# Shaping a nanobody against a DUF1735 protein

The target is a DUF1735 domain-containing protein from Flavobacteriaceae, or possibly one domain of it. The site spans strands, loops and short helices, mixing hydrophobic and polar side chains.

Target sequence: MKKLLLLLLSATLIACDSDDDNTPNRSSENIEVSIDGGTPQPYKMNIEARFIPLPPTSGFMGYFVIDSSNGTDAFHLELPRTIQSDYTAPYTVTITNPVLINSVLTIEGVDIDYANTTNTVTLQLQQYGNVGQQVVLDVNGTYFDSSNAQHSIAIAIDVERDPFTNP

Starting nanobody: QVQLQESGGGLVQAGGSLRLSCAASGTTRRILVMGWYRQAPGKERELVAGILVIGITNYADSVKSRFTISRDNAKNTVYLQMNSLKPEDTAVYYCAAIVLFKGYTEYWGQGTQVTVSS

The two are predicted to dock like this:
Amino acid sequence: MKKLLLLLLSATLIACDSDDDNTPNRSSENIEVSIDGGTPQPYKMNIEARFIPLPPTSGFMGYFVIDSSNGTDAFHLELPRTIQSDYTAPYTVTITNPVLINSVLTIEGVDIDYANTTNTVTLQLQQYGNVGQQVVLDVNGTYFDSSNAQHSIAIAIDVERDPFTNP
Amino acid sequence: QVQLQESGGGLVQAGGSLRLSCAASGTTRRILVMGWYRQAPGKERELVAGILVIGITNYADSVKSRFTISRDNAKNTVYLQMNSLKPEDTAVYYCAAIVLFKGYTEYWGQGTQVTVSS
């Protein structure tokens, strides 16, 4: 599935003869959402990807938070870090509570019934780089839409880690 | 502005139980962490228990196995079930919430007194 989605993206780029889609200064950052093995849809505009530390007195280290859009629809993902070793790649989190999906992952423009108790996603952190280096995260799962139809979802994330400054 | 409303404190005999509640209002933002802290007279405020929006918990060693934290995300409410209470648990208990908006902001309740008599 992931290799097929990448090949579809490559085919799209190859179909651009001398189009700006093939320009050499394209960003290395990407967020792609694929539903039911379909054509990947990019959510790579205005990517902000940073670790947000929580106060030491909270008892938790913090969250890695990704925000972006496709121009009109927002993408939001949170990966919690409770202890230092949580982000030793590869690091995997499986979420099977419908409230937890809406709490961790929100994708505008996709019809997800966040209240469905059988929604599930697995987040796999493949690489956690330093600030200015890549963070690679794969998300795979199943969800139900507002008509109670089941779908599969795959999200490929390869983004540059931003510095954090608490306002 | 987030407001935290605590309830459930009071006087109880050693070995007894209390359940604290804290409801958060005034935000549409996700509340990442809710938790309970306590401060006894002459002591520093300390973490009792915290809970992430995804349900992962953390407890102070002194309360493990006796206290249980839980949250209802739909109501933005956190609970602390306190069992097998000891006089050493006597303190003002504060609810806290951490809200994410590009960074984080901490909000605190007014506190509720828990007194455990021997």

All structures and binding verdicts here come from computation, not experiment. Numbering runs sequentially along each chain rather than following an antibody scheme. Mutations are always in the nanobody, and each mutant is compared with the baseline, the best design so far.

## CDR3 and the target's Glu78

What follows from valine in place of Arg30, phenylalanine in place of Lys102, histidine in place of Gly103 and isoleucine in place of Glu106? Arg30 forms a salt bridge with the target's Glu78 and hydrogen bonds to its His76 and nearby backbone. Glu106 meets the target's Pro55, while the other two only graze the surface. The mutant scores below the baseline, with no reliable placement. Valine cannot form that salt bridge, a possible cause among four changes.

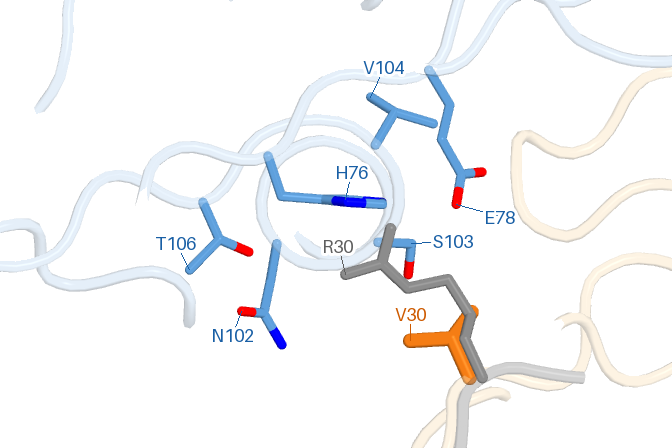
Valine (orange) in place of Arg30 (gray), with the target's His76, Glu78 and Ser103 in blue. The close-ups each come from a single predicted structure, whose polar contacts are dashed; the text goes by what most predictions agree on, which may be fewer bonds.

What about asparagine in place of Ile54, leucine in place of Lys102, valine in place of Gly103 and phenylalanine in place of Tyr104? Ile54 rests against the target's Pro80 and Leu100. Tyr104 covers the target's Pro53 to Pro55, and its backbone hydrogen-bonds to the target's Asn166. This is a poorer predicted binder whose pose is uncertain. Polar asparagine may suit Ile54's hydrophobic surroundings badly.

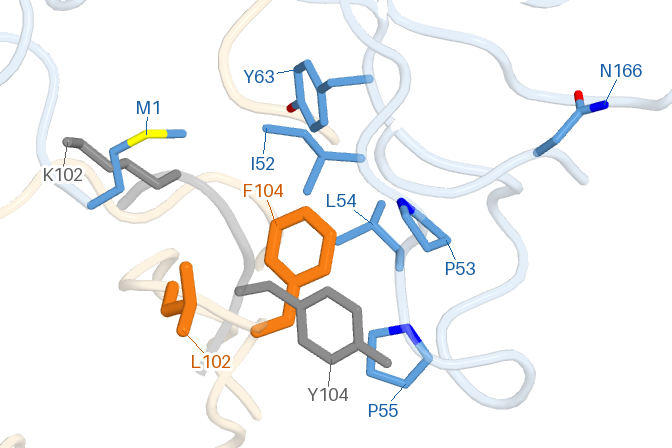
Phenylalanine in place of Tyr104 and leucine in place of Lys102, near the target's Ile52 to Pro55 and Asn166.

Does methionine in place of Leu100, which touches the target's Ile52 and Val65, matter? The mutant scores level with the baseline and is not kept. Methionine retains only the Ile52 contact, suggesting that Val65 adds little.

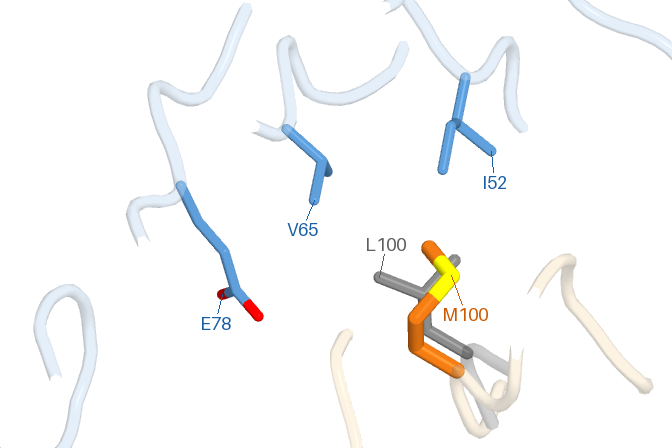
Methionine in place of Leu100, with the target's Ile52, Val65 and Glu78.

## CDR2 and the target's aromatic patch

How does the nanobody fare with tyrosine in place of Leu52 and leucine in place of Ile56? Leu52 lies against the target's Phe60 and Tyr63, while Ile56 brushes its Phe60 and Thr82. The mutant scores far below the baseline and cannot be placed with confidence. Tyrosine may crowd the target's rings, though neither mutation is tested alone.

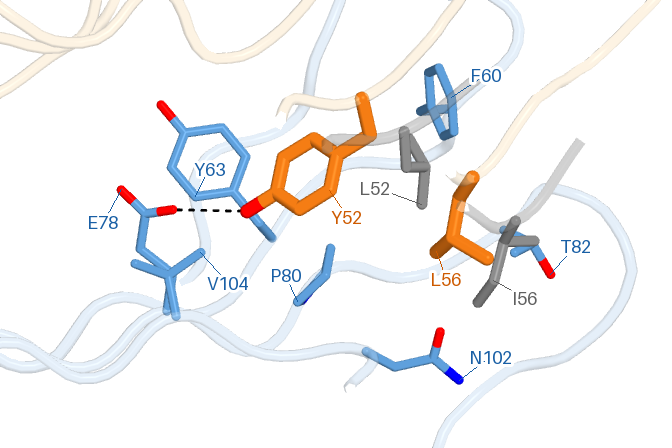
Tyrosine in place of Leu52 and leucine in place of Ile56, near the target's Phe60, Tyr63 and Thr82.

What comes of leucine in place of Arg30 and methionine in place of Ile54? The old residues reach the target's Glu78 and its Pro80 and Leu100, respectively. The result is a much poorer predicted binder, without a dependable pose. The lost charge, the longer and unbranched methionine, or both could be responsible.

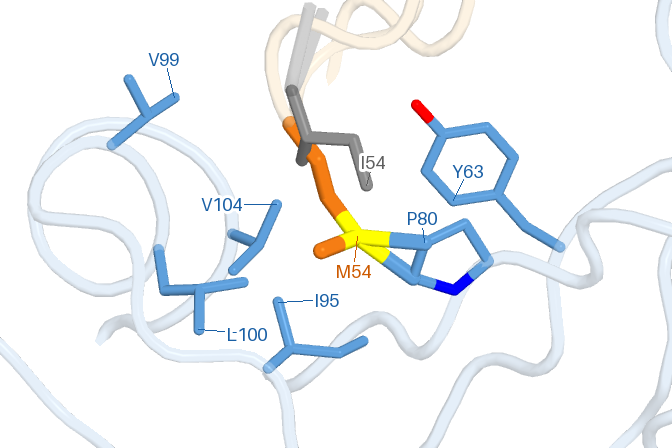
Methionine in place of Ile54, with the target's Tyr63, Pro80 and Leu100.

What does proline in place of Asn58 do? The asparagine hydrogen-bonds to the backbone of the target's Gly59 and touches its Phe60. This mutant scores below the baseline, and its position is unclear. Proline cannot donate a hydrogen bond and restricts the backbone, either of which could explain the drop.

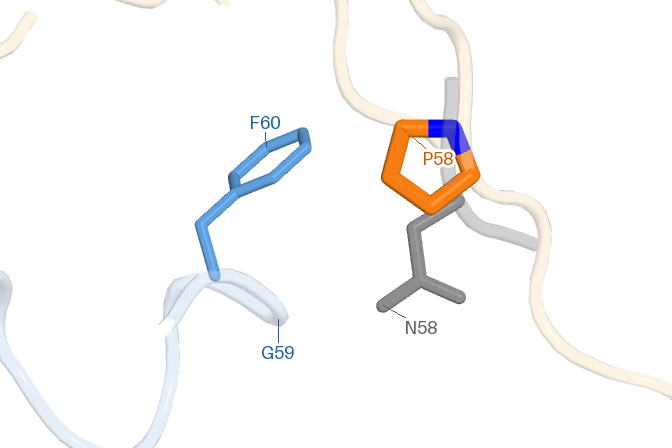
Proline in place of Asn58, beside the target's Gly59 and Phe60.

And tyrosine in place of Leu32, isoleucine in place of Leu52, phenylalanine in place of Leu100 and glutamate in place of Lys102? Leu32 and Leu52 both meet the target's Tyr63, Leu32 also through a backbone hydrogen bond, while Leu100 and, faintly, Lys102 touch its Ile52. Predicted binding is far poorer, and no trustworthy pose emerges. The added rings may be too bulky, but the causes cannot be separated.

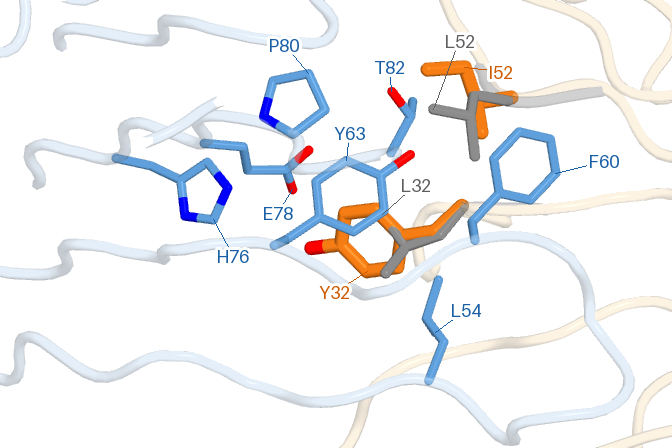
Tyrosine in place of Leu32 and isoleucine in place of Leu52, laid onto the baseline pose near the target's Phe60, Tyr63 and Glu78.

## Around the target's Pro55 and Pro80

What happens with valine in place of Thr57 and proline in place of Tyr104? Thr57 skims the target's Phe60, and Tyr104 lies along its Pro53 to Pro55. The mutant is a poorer predicted binder. Valine remains peripheral, while proline touches the target's Ile52, Leu54 and Pro55 but loses the backbone hydrogen bond to its Asn166. Proline's constrained backbone may be the difficulty.

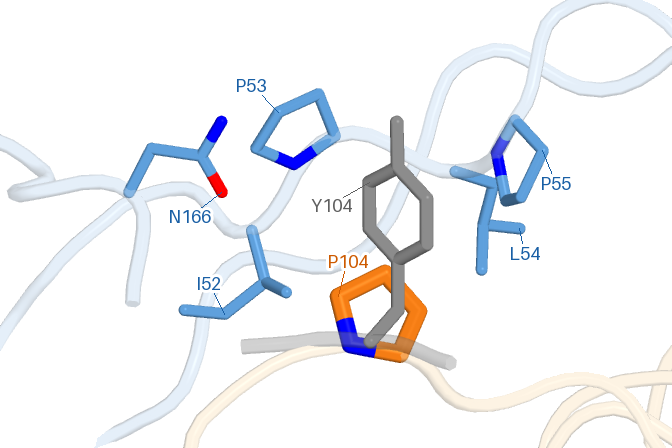
Proline in place of Tyr104, with the target's Ile52 to Pro55 and Asn166.

How does tryptophan in place of Ile54 sit against the target's Pro80 and Leu100? It scores below the baseline. The ring touches the target's Tyr63, Pro80 and Val104 and hydrogen-bonds to its Glu78. However, the nanobody's Arg30 and Leu32 lose hydrogen bonds, suggesting that the large side chain makes its contacts at CDR1's expense.

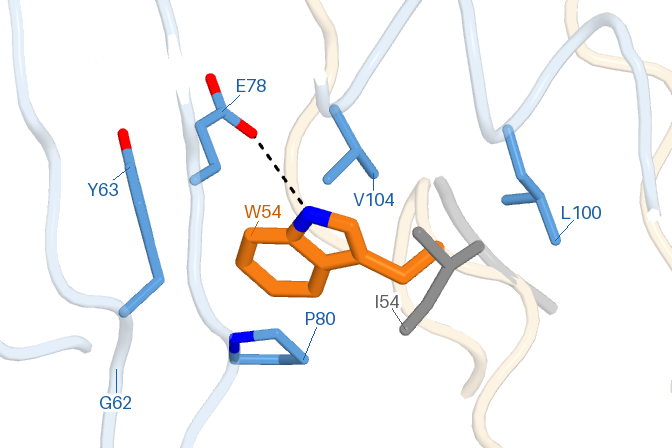
Tryptophan in place of Ile54, among the target's Tyr63, Glu78, Pro80, Leu100 and Val104.

What is the effect of alanine in place of Val33 and aspartate in place of Tyr104? Both old residues touch the target's Leu54, and Val33 also reaches its Phe60. The mutant falls far below the baseline, with no convincing pose. Alanine may leave a gap, and aspartate would put a charge against a nonpolar surface.

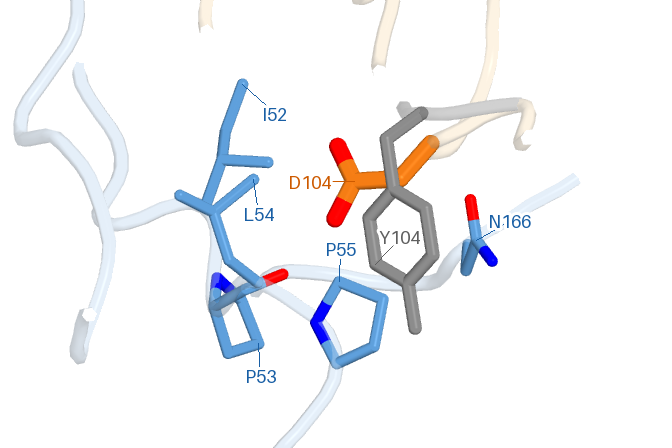
Aspartate in place of Tyr104, laid onto the baseline pose beside the target's Pro53 to Pro55 and Asn166.

## CDR1 and the target's Tyr63

What about histidine in place of Leu32, proline in place of Val33, alanine in place of Gly50 and valine in place of Gly103? Leu32 meets the target's Tyr63 and Val33 its Leu54 and Phe60, while the glycines hardly make contact. This is a better predicted binder and becomes the baseline. Histidine stays against Tyr63 and hydrogen-bonds to the target's Glu78 and Ser103 backbone. Alanine reaches the target's Phe60 and valine its Phe164 and Pro167, while proline keeps only Leu54. The new hydrogen bonds and filled space may both help, but no mutation earns the credit alone.

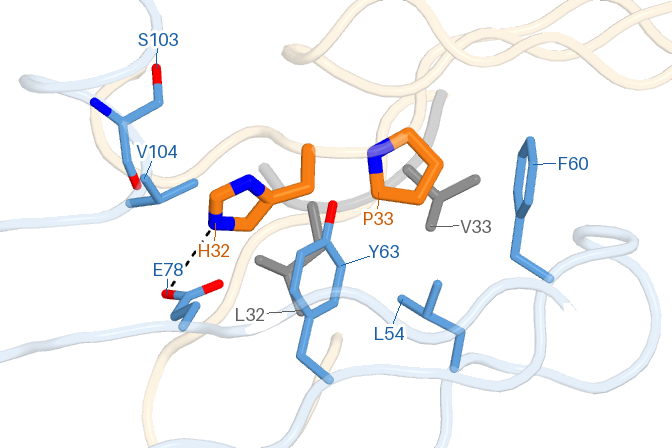
Histidine in place of Leu32 and proline in place of Val33, with the target's Leu54, Phe60, Tyr63, Glu78 and Ser103.

Where do valine in place of Pro33 and aspartate in place of Val53 lead? Pro33 touches the target's Leu54, and Val53 its Leu100 and Ser103. The mutant scores above the baseline and replaces it. The restored valine regains the target's Phe60, and aspartate hydrogen-bonds to its Tyr63. Together these apparently outweigh having aspartate near the target's similarly charged Glu78.

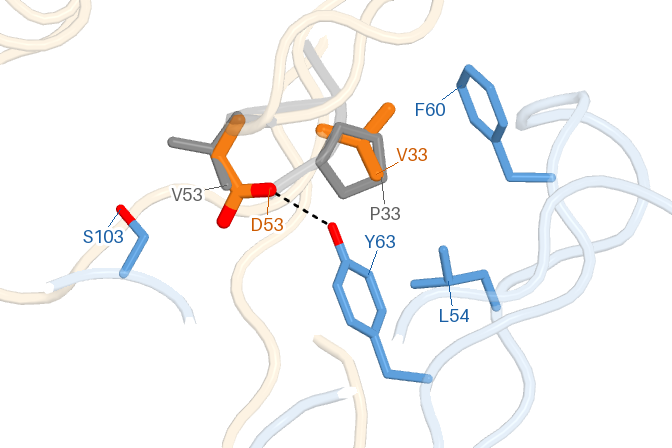
Aspartate in place of Val53 and valine in place of Pro33, with the old nanobody laid onto the new pose near the target's Leu54, Phe60, Tyr63 and Ser103.

What results from serine in place of His32, tyrosine in place of Ile51, tryptophan in place of Ile98 and phenylalanine in place of Lys102? His32 hydrogen-bonds to the target's Tyr63 and Glu78, Ile98 touches its Pro55, and the others sit at the fringe. The mutant is a poorer predicted binder. Tryptophan spreads over the target's Leu54 to Ser58 stretch and phenylalanine reaches its Pro167, but serine loses histidine's hydrogen bonds, a plausible cost.

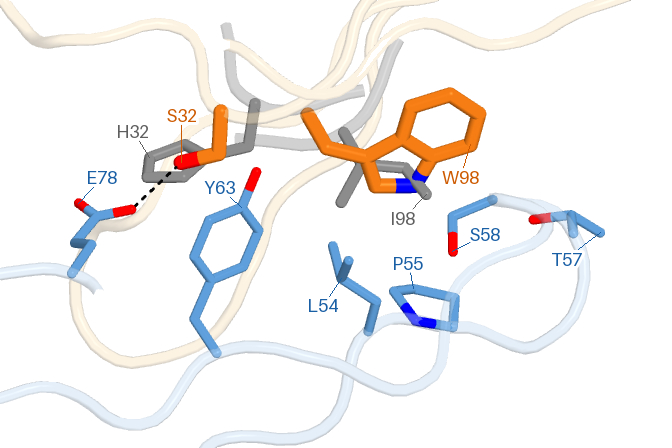
Tryptophan in place of Ile98 and serine in place of His32, with the target's Leu54, Pro55, Thr57, Ser58, Tyr63 and Glu78.

Does lysine in place of Arg30 make a difference? Arginine here pairs with the target's Glu78 and hydrogen-bonds to its Ser103 backbone. The mutant scores above the baseline and is carried forward. Lysine preserves those interactions and adds a hydrogen bond to the Ser103 side chain, so its compact charged tip probably fits better.

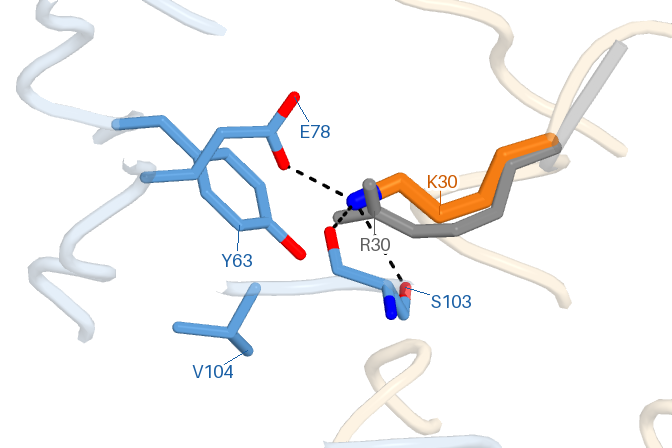
Lysine in place of Arg30, with the target's Tyr63, Glu78, Ser103 and Val104.

## The flanks of the site

What do valine in place of Ile54 and alanine in place of Tyr104 change? Ile54 still meets the target's Pro80 and Leu100, and Tyr104 its Leu54 and Pro55. The mutant scores about the same as the baseline, which stays. Valine only grazes its neighbors, and alanine keeps just Leu54. The tyrosine ring thus seems dispensable here, though the thinner contacts do not explain the tie.

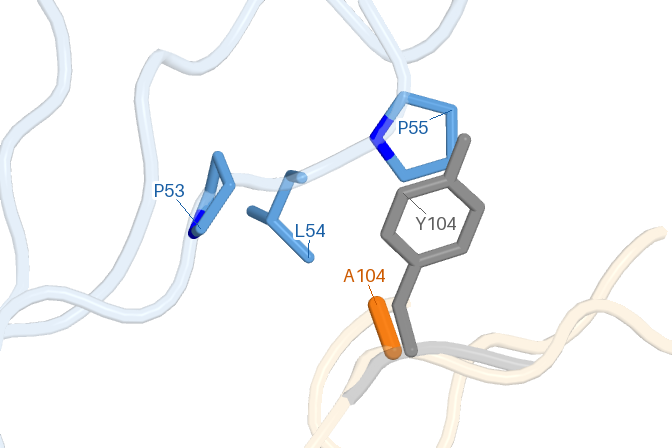
Alanine in place of Tyr104, beside the target's Pro53, Leu54 and Pro55.

How does alanine in place of Ile54 fare at the same spot beside the target's Pro80 and Leu100? It is a far poorer predicted binder. Alanine loses both partners and touches the target's Asn102 instead, while the nanobody's Lys30 loses its hydrogen bond to the target's Ser103 backbone. A methyl group is probably too small to fill this hydrophobic space.

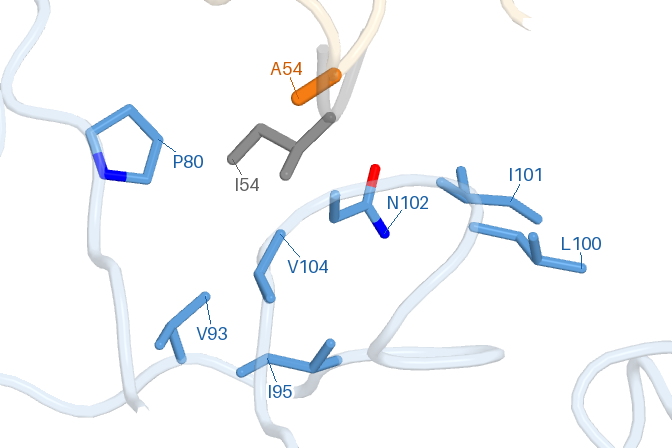
Alanine in place of Ile54, with the target's Pro80, Leu100, Asn102 and Val104.

What about tyrosine in place of Ile51 and leucine in place of Lys102? Ile51 skims the target's Phe60, and Lys102 now forms a salt bridge with its Glu48. The mutant scores below the baseline. Both new side chains make only glancing contact, and the nanobody's His32 loses its backbone hydrogen bond to the target's Tyr63. The missing salt bridge may contribute, although tyrosine could also disturb CDR2.

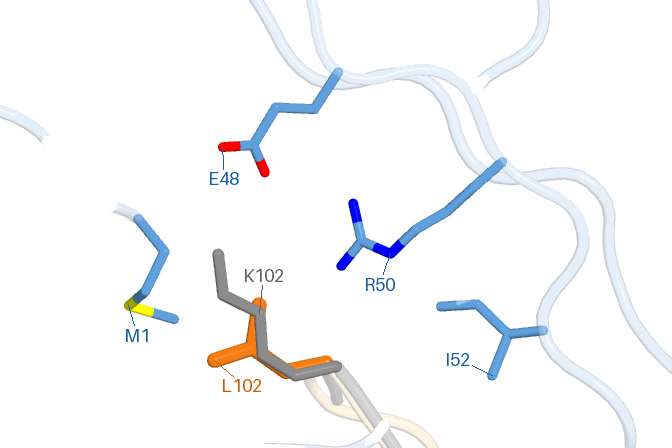
Leucine in place of Lys102, with the target's Glu48, Arg50 and Ile52.

## The whole interface

The best design carries Lys30, His32, Ala50, Asp53 and Val103. It is a far better predicted binder than the starting nanobody, and its interface is modelled with confidence.

Final nanobody: QVQLQESGGGLVQAGGSLRLSCAASGTTRKIHVMGWYRQAPGKERELVAAILDIGITNYADSVKSRFTISRDNAKNTVYLQMNSLKPEDTAVYYCAAIVLFKVYTEYWGQGTQVTVSS

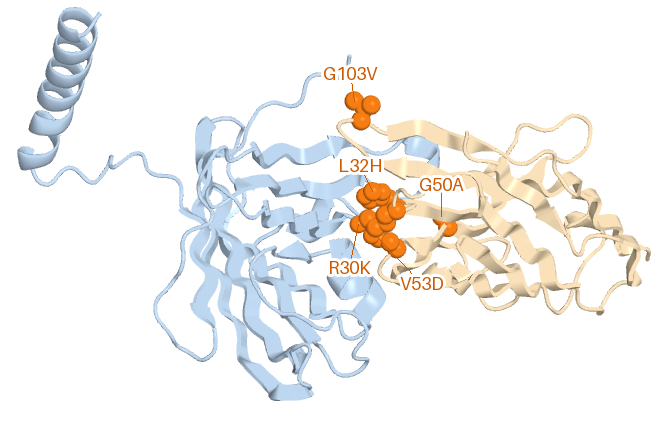
The final complex, with the target pale blue, the nanobody pale orange and side chains that differ from the start as orange spheres.

The predictions favor a polar cluster facing the target's Tyr63, Glu78 and Ser103: a positive charge at nanobody position 30, preferably lysine, with hydrogen-bonding His32 and Asp53. They also favor a medium, branched hydrophobic side chain at position 54, against the target's Pro80 and Leu100.

Modest nonpolar side chains at nanobody positions 33, 50, 52, 98 and 100 cover the target's Ile52, Leu54, Pro55, Phe60 and Tyr63. At the edges, the favored design sets Asn58 against the target's Gly59, Lys102 against its Glu48 and Val103 against its Phe164 and Pro167.

The clearest predicted penalties come from alanine or tryptophan at nanobody position 54 and proline at 58. Combined mutations also argue, less directly, against removing the charge at 30 or 102, placing aromatic bulk at 52, or putting proline or aspartate at 104.